Scientist: The target is a gamma-butyrobetaine hydroxylase-like N-terminal domain-containing protein from Pseudomonadota: MIPENIILSENKKELTLEYGATKSVMSAEFLRVNSPSAEVKGHSPAQKKTVSGKRAVSINSIELVGNYAIKLIFDDGHATGIYTWQYLKELFNGKDKIWKEYITELRKKGLNRD

The starting nanobody, numbered sequentially along its chain, is: QLQLVESGGGLVQPGGSLRLSCAASGFDFRFRAMAWVRQPHGKGLEYIAQISLDSAYKYYSDSVKGRFTISRDNAKNTLYLQMNSLKPEDTAMYYCAKSSSGGRLSGLYKGQGTQVTVSS

Predicted complex (target, then binder):
């Protein structure tokens, strides 16, 4: 389902998707570290990359991809992630769990958000 | 600076046609649902049409359905309303608006409006 509105915050660090009365807010960092690109997700779960150092990342711009997705272009040069409407909803629905698992993985690997 | 500027209003006879335009600036028009609302003199706002960001979904109130057509040109940041078979009851100030969540009239950002008068 296509959102009614896609709103990038003034500082470009929050993306809001509006579906009628429902709002989905996700940070640029969250979207960046969960990019669906092969660079981040790999070709199998074992190849998934833990992306670190993205606390300050912002979204420079957004492009529509057909009527099924958006491409997010980040200020660190990452522009290969195509976020389908379904994937965006999955990310938001699991946001708290996905974020906690990400923070745990950073600690286990001796990485951080800076 | 966020602006919506309506144009194309005027005086027209019953049964006539008008095309309204709305020039948008100061926000990313491509990613917002857009609407037309109208206000007859001395009455409240009426939400008459809405269009999705990709133009695939269009809403019309029963009062205009079949007679009015909403459209948009995202490359030109412009919203349109084609009004056919105009009736005296269509006389109103017409406003272009950014859709709020759920299509509510309260809290709408709208332009200054353009007057449409349908009279013999």
């Amino acid at each position: 389902m296509i959102p009614e509105n896609i709103i990038l915050s003034e500082n470009k660090k929050e993306l809001t998707l509006e579906y009628g009365a429902t709002k989905s807010v996700m940070s640029a960092e969250f979207l960046r570290v969960n990019s669906p690109s092969a660079e981040v997700k790999g070709h199998s779960p074992a190849q998934k990359k833990t992306v670190s150092g993205k606390r300050a990342v912002s979204i420079n711009s957004i492009e529509l991809v057909g009527n099924y997705a958006i491409k997010l272009i980040f200020d660190d040069g990452h522009a290969t992630g195509i976020y389908t409407w379904q994937y965006l909803k999955e990310l938001f629905n699991g946001k708290d769990k996905i974020w906690k698992e990400y923070i745990t993985e950073l600690r286990k690997k001796g990485l951080n958000r800076d | 600076q966020l602006q919506l500027v309506e144009s194309g209003g005027g005086l027209v006879q019953p049964g006539g046609s008008l095309r309204l335009s709305c020039a948008a600036s100061g926000f990313d028009f491509r990613f917002r649902a857009m609407a037309w609302v109208r206000q007859p003199h001395g009455k409240g706002l009426e939400y008459i049409a809405q269009i999705s960001l990709d133009s695939a979904y269009k809403y019309y109130s029963d009062s205009v359905k079949g007679r009015f057509t909403i459209s948009r040109d995202n490359a030109k940041n412009t919203l349109y309303l084609q009004m056919n078979s105009l009736k005296p009851e269509d006389t109103a100030m017409y406003y272009c608006a950014k859709s709020s969540s759920g299509g509510r009239l309260s809290g709408l950002y709208k332009g200054q409006g353009t007057q449409v008068t349908v009279s013999s």

Colleague: Everything said here about structures and binding comes from computed predictions, not from measurements.

Scientist: What happens with leucine in place of the binder's Phe31?

Colleague: Phe31 has no contacts to trust, since the starting design lacks a reliable pose. The variant is predicted to bind better and becomes the running best. Leu31 makes a backbone-to-backbone hydrogen bond with target Ile6 and nestles against Ile6, Ile62 and Leu64. A branched aliphatic side chain probably fits this greasy patch more easily than a rigid ring.

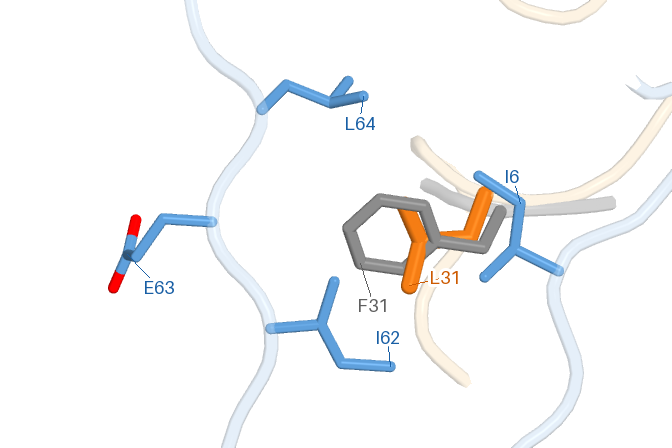
Leucine (orange) in place of binder Phe31 (gray), with target Ile6, Ile62 and Leu64 (blue). These views use one predicted model apiece and draw its polar contacts as dashes; some don't hold up in repeat predictions, and the text doesn't count them.

Scientist: And valine in place of that Leu31, with asparagine in place of Ala33 and glutamine in place of Leu53?

Colleague: Besides Leu31's contacts, Ala33 hydrogen-bonds through its backbone to target Glu4 and Asn5, and Leu53 rests on target Ile2, Ile6 and Leu64. The modelled interaction gets far weaker, so the running best stays. No dependable pose remains, perhaps because shortening one hydrophobic side chain and making another polar undermines the packing.

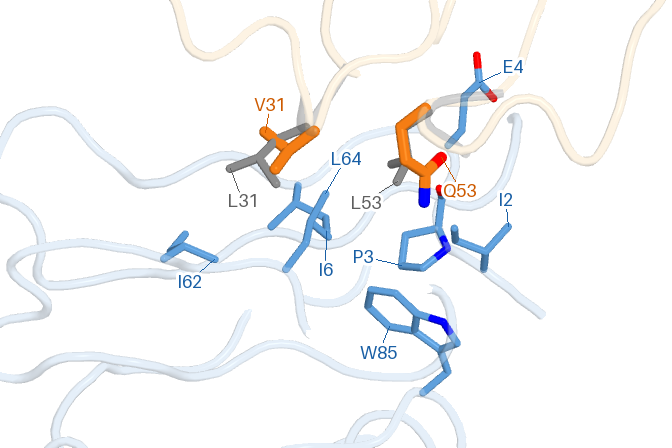
Glutamine in place of Leu53 and valine in place of Leu31, overlaid on the earlier pose near target Ile2, Ile6 and Leu64.

Scientist: What about tyrosine in place of binder Arg30 and serine in place of Asp54?

Colleague: Arg30 hydrogen-bonds to the backbone of target Ile62, and Asp54 lies against target Ile2. This variant is predicted to bind more tightly, and both changes carry forward. Tyr30 keeps the bond and adds packing against target Ile62 and Leu64, while Ser54 hydrogen-bonds to target Asn67. These gains may outweigh a few contacts lost elsewhere.

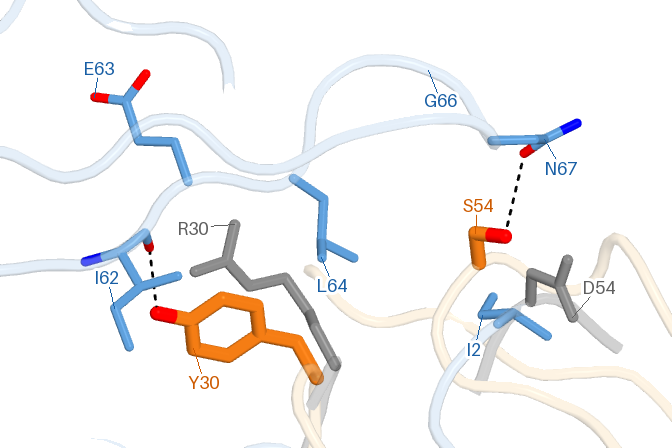
Tyrosine in place of Arg30 and serine in place of Asp54, with target Ile62, Leu64 and Asn67.

Scientist: Suppose the binder has arginine in place of both Leu53 and Ser101, and alanine in place of Gly103?

Colleague: Leu53 sits on target Ile6 and Leu64, Ser101 grazes the target around Glu18, and Gly103 has no steady partner. Predicted binding is far worse, and the changes are dropped. The nanobody has no clear placement, plausibly because burying arginine's charge among hydrophobic residues is costly.

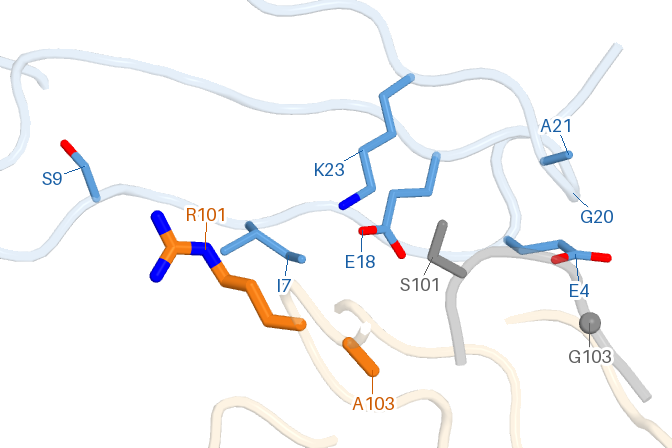
Arginine in place of Ser101 and alanine in place of Gly103, overlaid on the earlier pose near target Glu18 and Lys23.

Scientist: How about phenylalanine in place of binder Leu53, aspartate in place of Ser100 and arginine in place of Gly103?

Colleague: Leu53 again starts on target Ile6 and Leu64, Ser100 brushes target Glu4 and Glu18, and Gly103 is free. The modelled interaction gets stronger, and all three changes stay. Phe53 spreads across target Ile2, Pro3, Glu4, Ile6, Leu64 and Trp85, taking over binder Ala33's backbone bond to Glu4. Asp100 and Arg103 make little or no contact, so the ring is the likeliest contributor, though it is not isolated here.

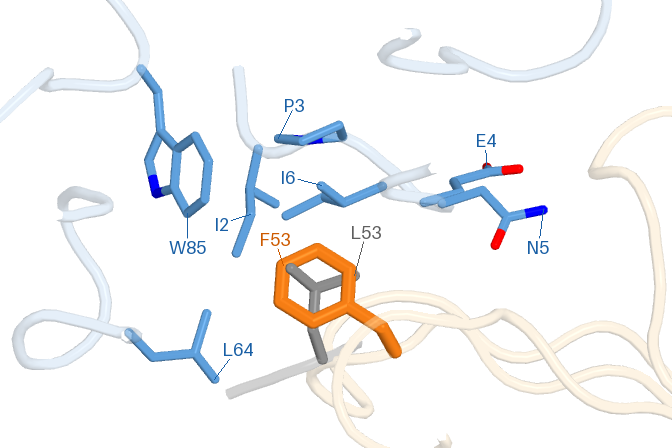
Phenylalanine in place of Leu53, with target Ile2, Glu4, Ile6, Leu64 and Trp85.

Scientist: What does asparagine in place of that Phe53 do on its own?

Colleague: It removes the ring spanning that patch. The variant is predicted to bind far more weakly, so Phe53 stays. Asn53 keeps the backbone bond and contact with target Glu4 but loses the other partners, and binder Tyr57 lets go of target Ile2. Hydrophobic packing seems to supply what the backbone bond alone cannot.

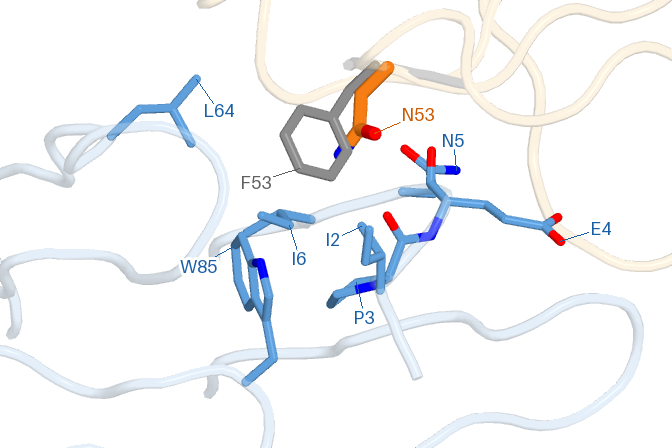
Asparagine in place of Phe53, with target Ile2, Glu4, Ile6 and Trp85.

Scientist: And proline in place of binder Asp28, asparagine in place of Ser101 and glutamate in place of Ser106?

Colleague: Only Ser101 steadily engages the target, hydrogen-bonding to Glu4 and Glu18 and touching Gly20. Predicted binding is about the same, and the running best stands. Asn101 merely leans on target Glu18, which suggests that serine's hydrogen bonds are dispensable.

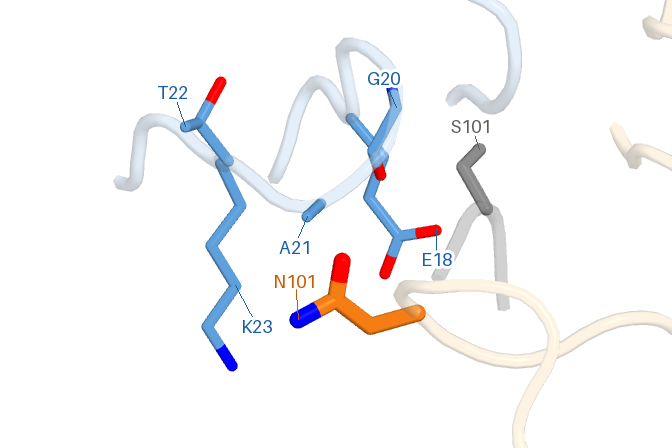
Asparagine in place of Ser101 near target Glu18 and Gly20, with the old binder overlaid on the new pose.

Scientist: What if those changes at 101 and 106 come with lysine in place of binder Ala56?

Colleague: Ala56 only skims target Ile2, and the serines start as before. This combination is predicted to bind better and becomes the running best. Lys56 lies against target Ile2, Asn101 hydrogen-bonds to target Lys23, and Glu106 has no steady partner. Binder Tyr57 loses its hydrogen bond to target Ile2. Lysine's long hydrocarbon stem may help by covering that isoleucine, although this variant also differs from the previous one in keeping Asp28.

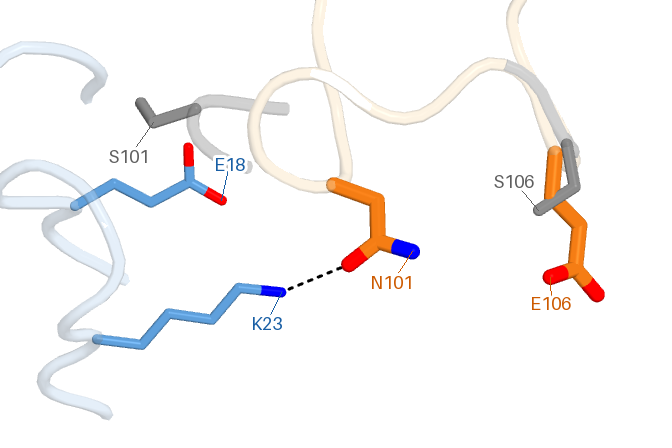
Asparagine in place of Ser101 and glutamate in place of Ser106, with target Glu18 and Lys23 and the old binder overlaid on the new pose.

Scientist: What comes of tryptophan in place of binder Tyr30 and aspartate in place of Phe53?

Colleague: Tyr30 bonds to the backbone of target Ile62 and rests on Leu64, while Phe53 covers its hydrophobic patch. The modelled interaction gets much weaker, and neither change is kept. No credible pose emerges. A carboxylate among nonpolar residues, close to target Glu4, is a likely cause.

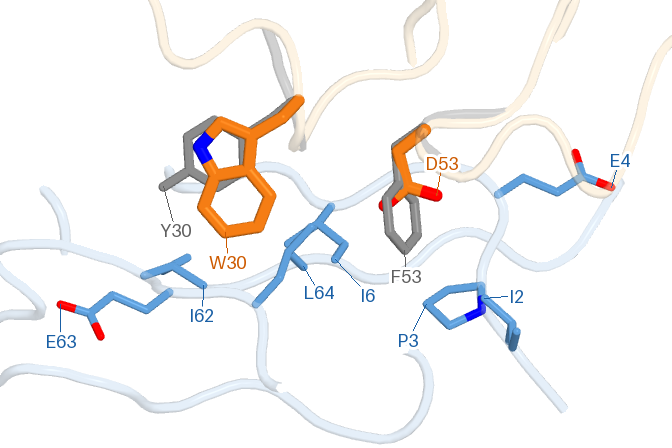
Aspartate in place of Phe53 and tryptophan in place of Tyr30, overlaid on the earlier pose near target Glu4, Ile6 and Leu64.

Scientist: And just glutamate in place of binder Tyr30?

Colleague: That replaces the residue contacting target Ile62 and Leu64. Predicted binding hardly moves, so Tyr30 remains. Glu30 still lies against Leu64 but loses the Ile62 bond, while the backbone of binder Gly102 gains one to target Glu18. The lost bond appears either minor or compensated.

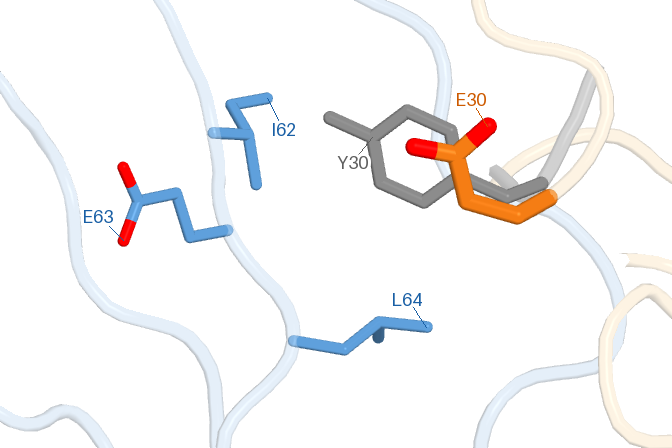
Glutamate in place of Tyr30, with target Ile62, Glu63 and Leu64.

Scientist: How does the binder fare with isoleucine in place of Tyr30, tryptophan in place of Leu31 and tyrosine in place of Phe53?

Colleague: Together the old residues cover the target's hydrophobic surface, including Ile6, Ile62, Leu64 and Trp85. The variant is predicted to bind far worse and is set aside. Its pose is uncertain. Tryptophan may be too bulky at 31, or tyrosine's hydroxyl hard to bury at 53.

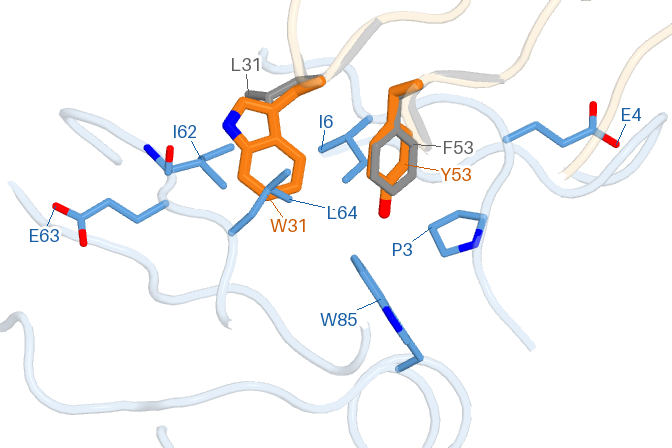
Tyrosine in place of Phe53 and tryptophan in place of Leu31, overlaid on the earlier pose near target Ile6, Leu64 and Trp85.

Scientist: What about glutamate in place of binder Tyr30, alanine in place of Lys56 and threonine in place of Asp100?

Colleague: Tyr30 meets target Ile62 and Leu64, Lys56 covers target Ile2, and Asp100 brushes target Asn5, Ile7, Glu18 and Lys23. The modelled interaction gets weaker, leaving the running best unchanged. Glu30 and Ala56 make only glancing contact, Thr100 makes no steady contact, and Asn101 loses its bond to target Lys23. Since Glu30 alone is tolerated, the other changes or the combination are probably responsible.

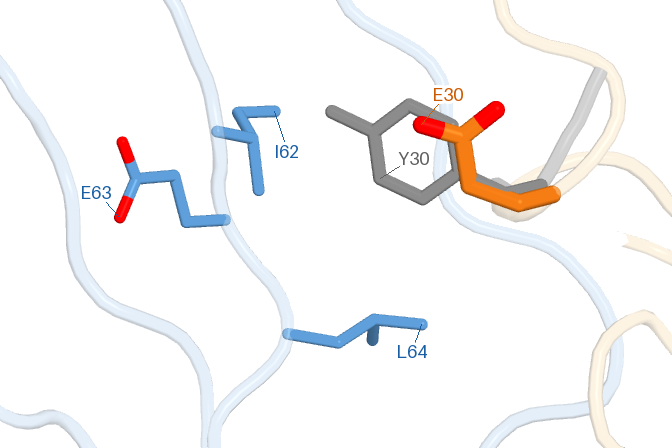
Glutamate in place of Tyr30, beside target Ile62, Glu63 and Leu64.

Scientist: And tyrosine in place of binder Arg32, with valine in place of Phe53?

Colleague: Arg32 hydrogen-bonds to target Asn5 and lies along Ile7, and Phe53 fills the patch around target Ile6 and Trp85. The pair is predicted to bind much more weakly and is discarded. There is no trustworthy pose. Valine may be too small for the patch, and losing arginine's contacts could add to the cost.

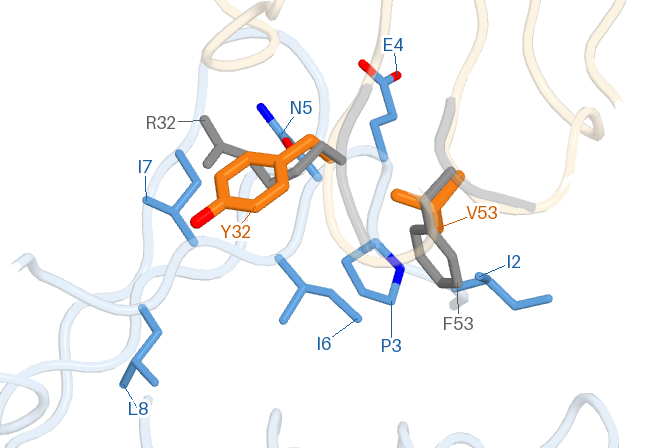
Valine in place of Phe53 and tyrosine in place of Arg32, overlaid on the earlier pose near target Asn5, Ile6 and Ile7.

Scientist: What follows from aspartate in place of binder Ser52, glycine in place of Ser54 and histidine in place of Ser99?

Colleague: Ser52 sits against target Glu4, Ser54 grazes target Ile2, and Ser99 has a backbone hydrogen bond with target Asn5. Modelled binding is far weaker, so the serines stay. With no settled pose, contacts cannot explain this, though Asp52 might repel target Glu4 and histidine might crowd the interface.

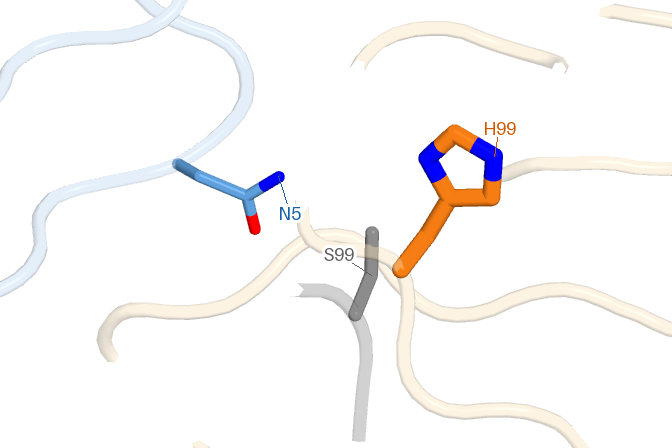
Histidine in place of Ser99, with target Asn5.

Scientist: Suppose there is alanine in place of binder Tyr30 and tyrosine in place of Gly102?

Colleague: Tyr30 contacts target Ile62 and Leu64, while Gly102 scarcely reaches target Glu18. The variant is predicted to bind about equally well and is not carried forward. Ala30 only skims target Leu64, and Tyr102 settles on target Gly20 and Ala21. A gain at one site may offset a loss at the other.

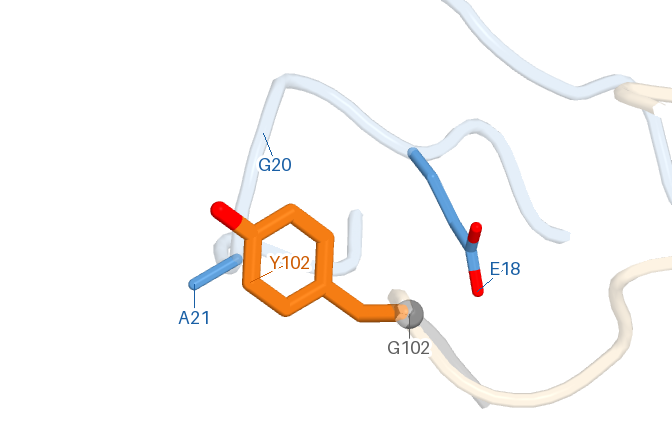
Tyrosine in place of Gly102, with target Glu18, Gly20 and Ala21.

Scientist: And glutamate in place of binder Tyr30, glycine in place of Asn101 and serine in place of Gly102?

Colleague: Tyr30 and Gly102 start as just described, and Asn101 bonds to target Lys23. The modelled interaction gets far weaker, and the running best holds. The new residues make faint contact at most, and binder Arg32 loses its bond to target Asn5. Given that Glu30 alone changes little, the changes at 101 and 102 may reshape their loop unfavorably.

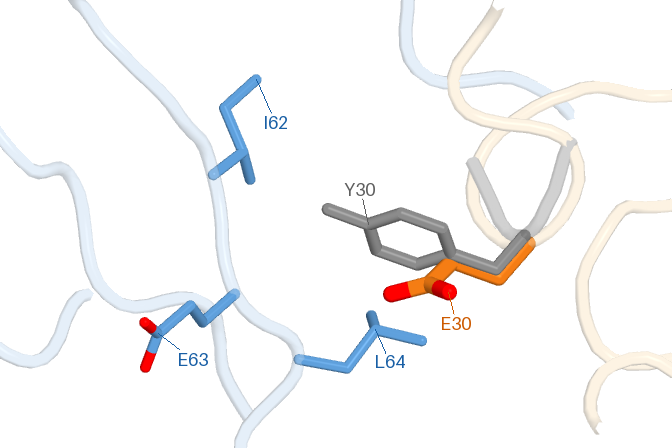
Glutamate in place of Tyr30, near target Ile62, Glu63 and Leu64.

Scientist: Which design is best overall?

Colleague: The one carrying Tyr30, Leu31, Phe53, Ser54, Lys56, Asp100, Asn101, Arg103 and Glu106. It is predicted to bind far better than the start, with a confidently modelled interface: QLQLVESGGGLVQPGGSLRLSCAASGFDFYLRAMAWVRQPHGKGLEYIAQISFSSKYKYYSDSVKGRFTISRDNAKNTLYLQMNSLKPEDTAMYYCAKSDNGRRLEGLYKGQGTQVTVSS

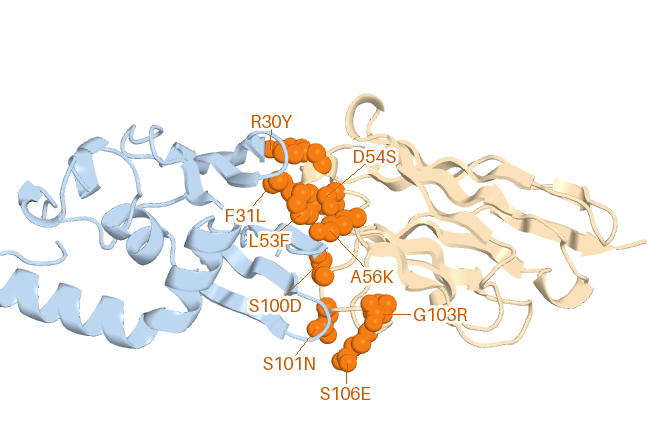
The final complex, with the target pale blue, the binder pale orange and side chains that differ from the start as orange spheres.

Scientist: What does this target want from a binder?

Colleague: The predictions favor two hydrophobic anchors: leucine at 31 against target Ile6, Ile62 and Leu64, and phenylalanine at 53 across the patch that includes target Ile2 and Trp85. Each also pairs its backbone with the target's first strand. Around them, the favored binder has Arg32 bonding to target Asn5, Lys56 and Tyr57 covering target Ile2, and Asn101 reaching target Lys23. Position 30 is more forgiving.

Above all, the predictions argue against a polar side chain at 53. Charge or a small side chain there, a different size at 31, acid beside target Glu4 and glycine at 101 also look unfavorable, though those warnings come from variants with several changes at once.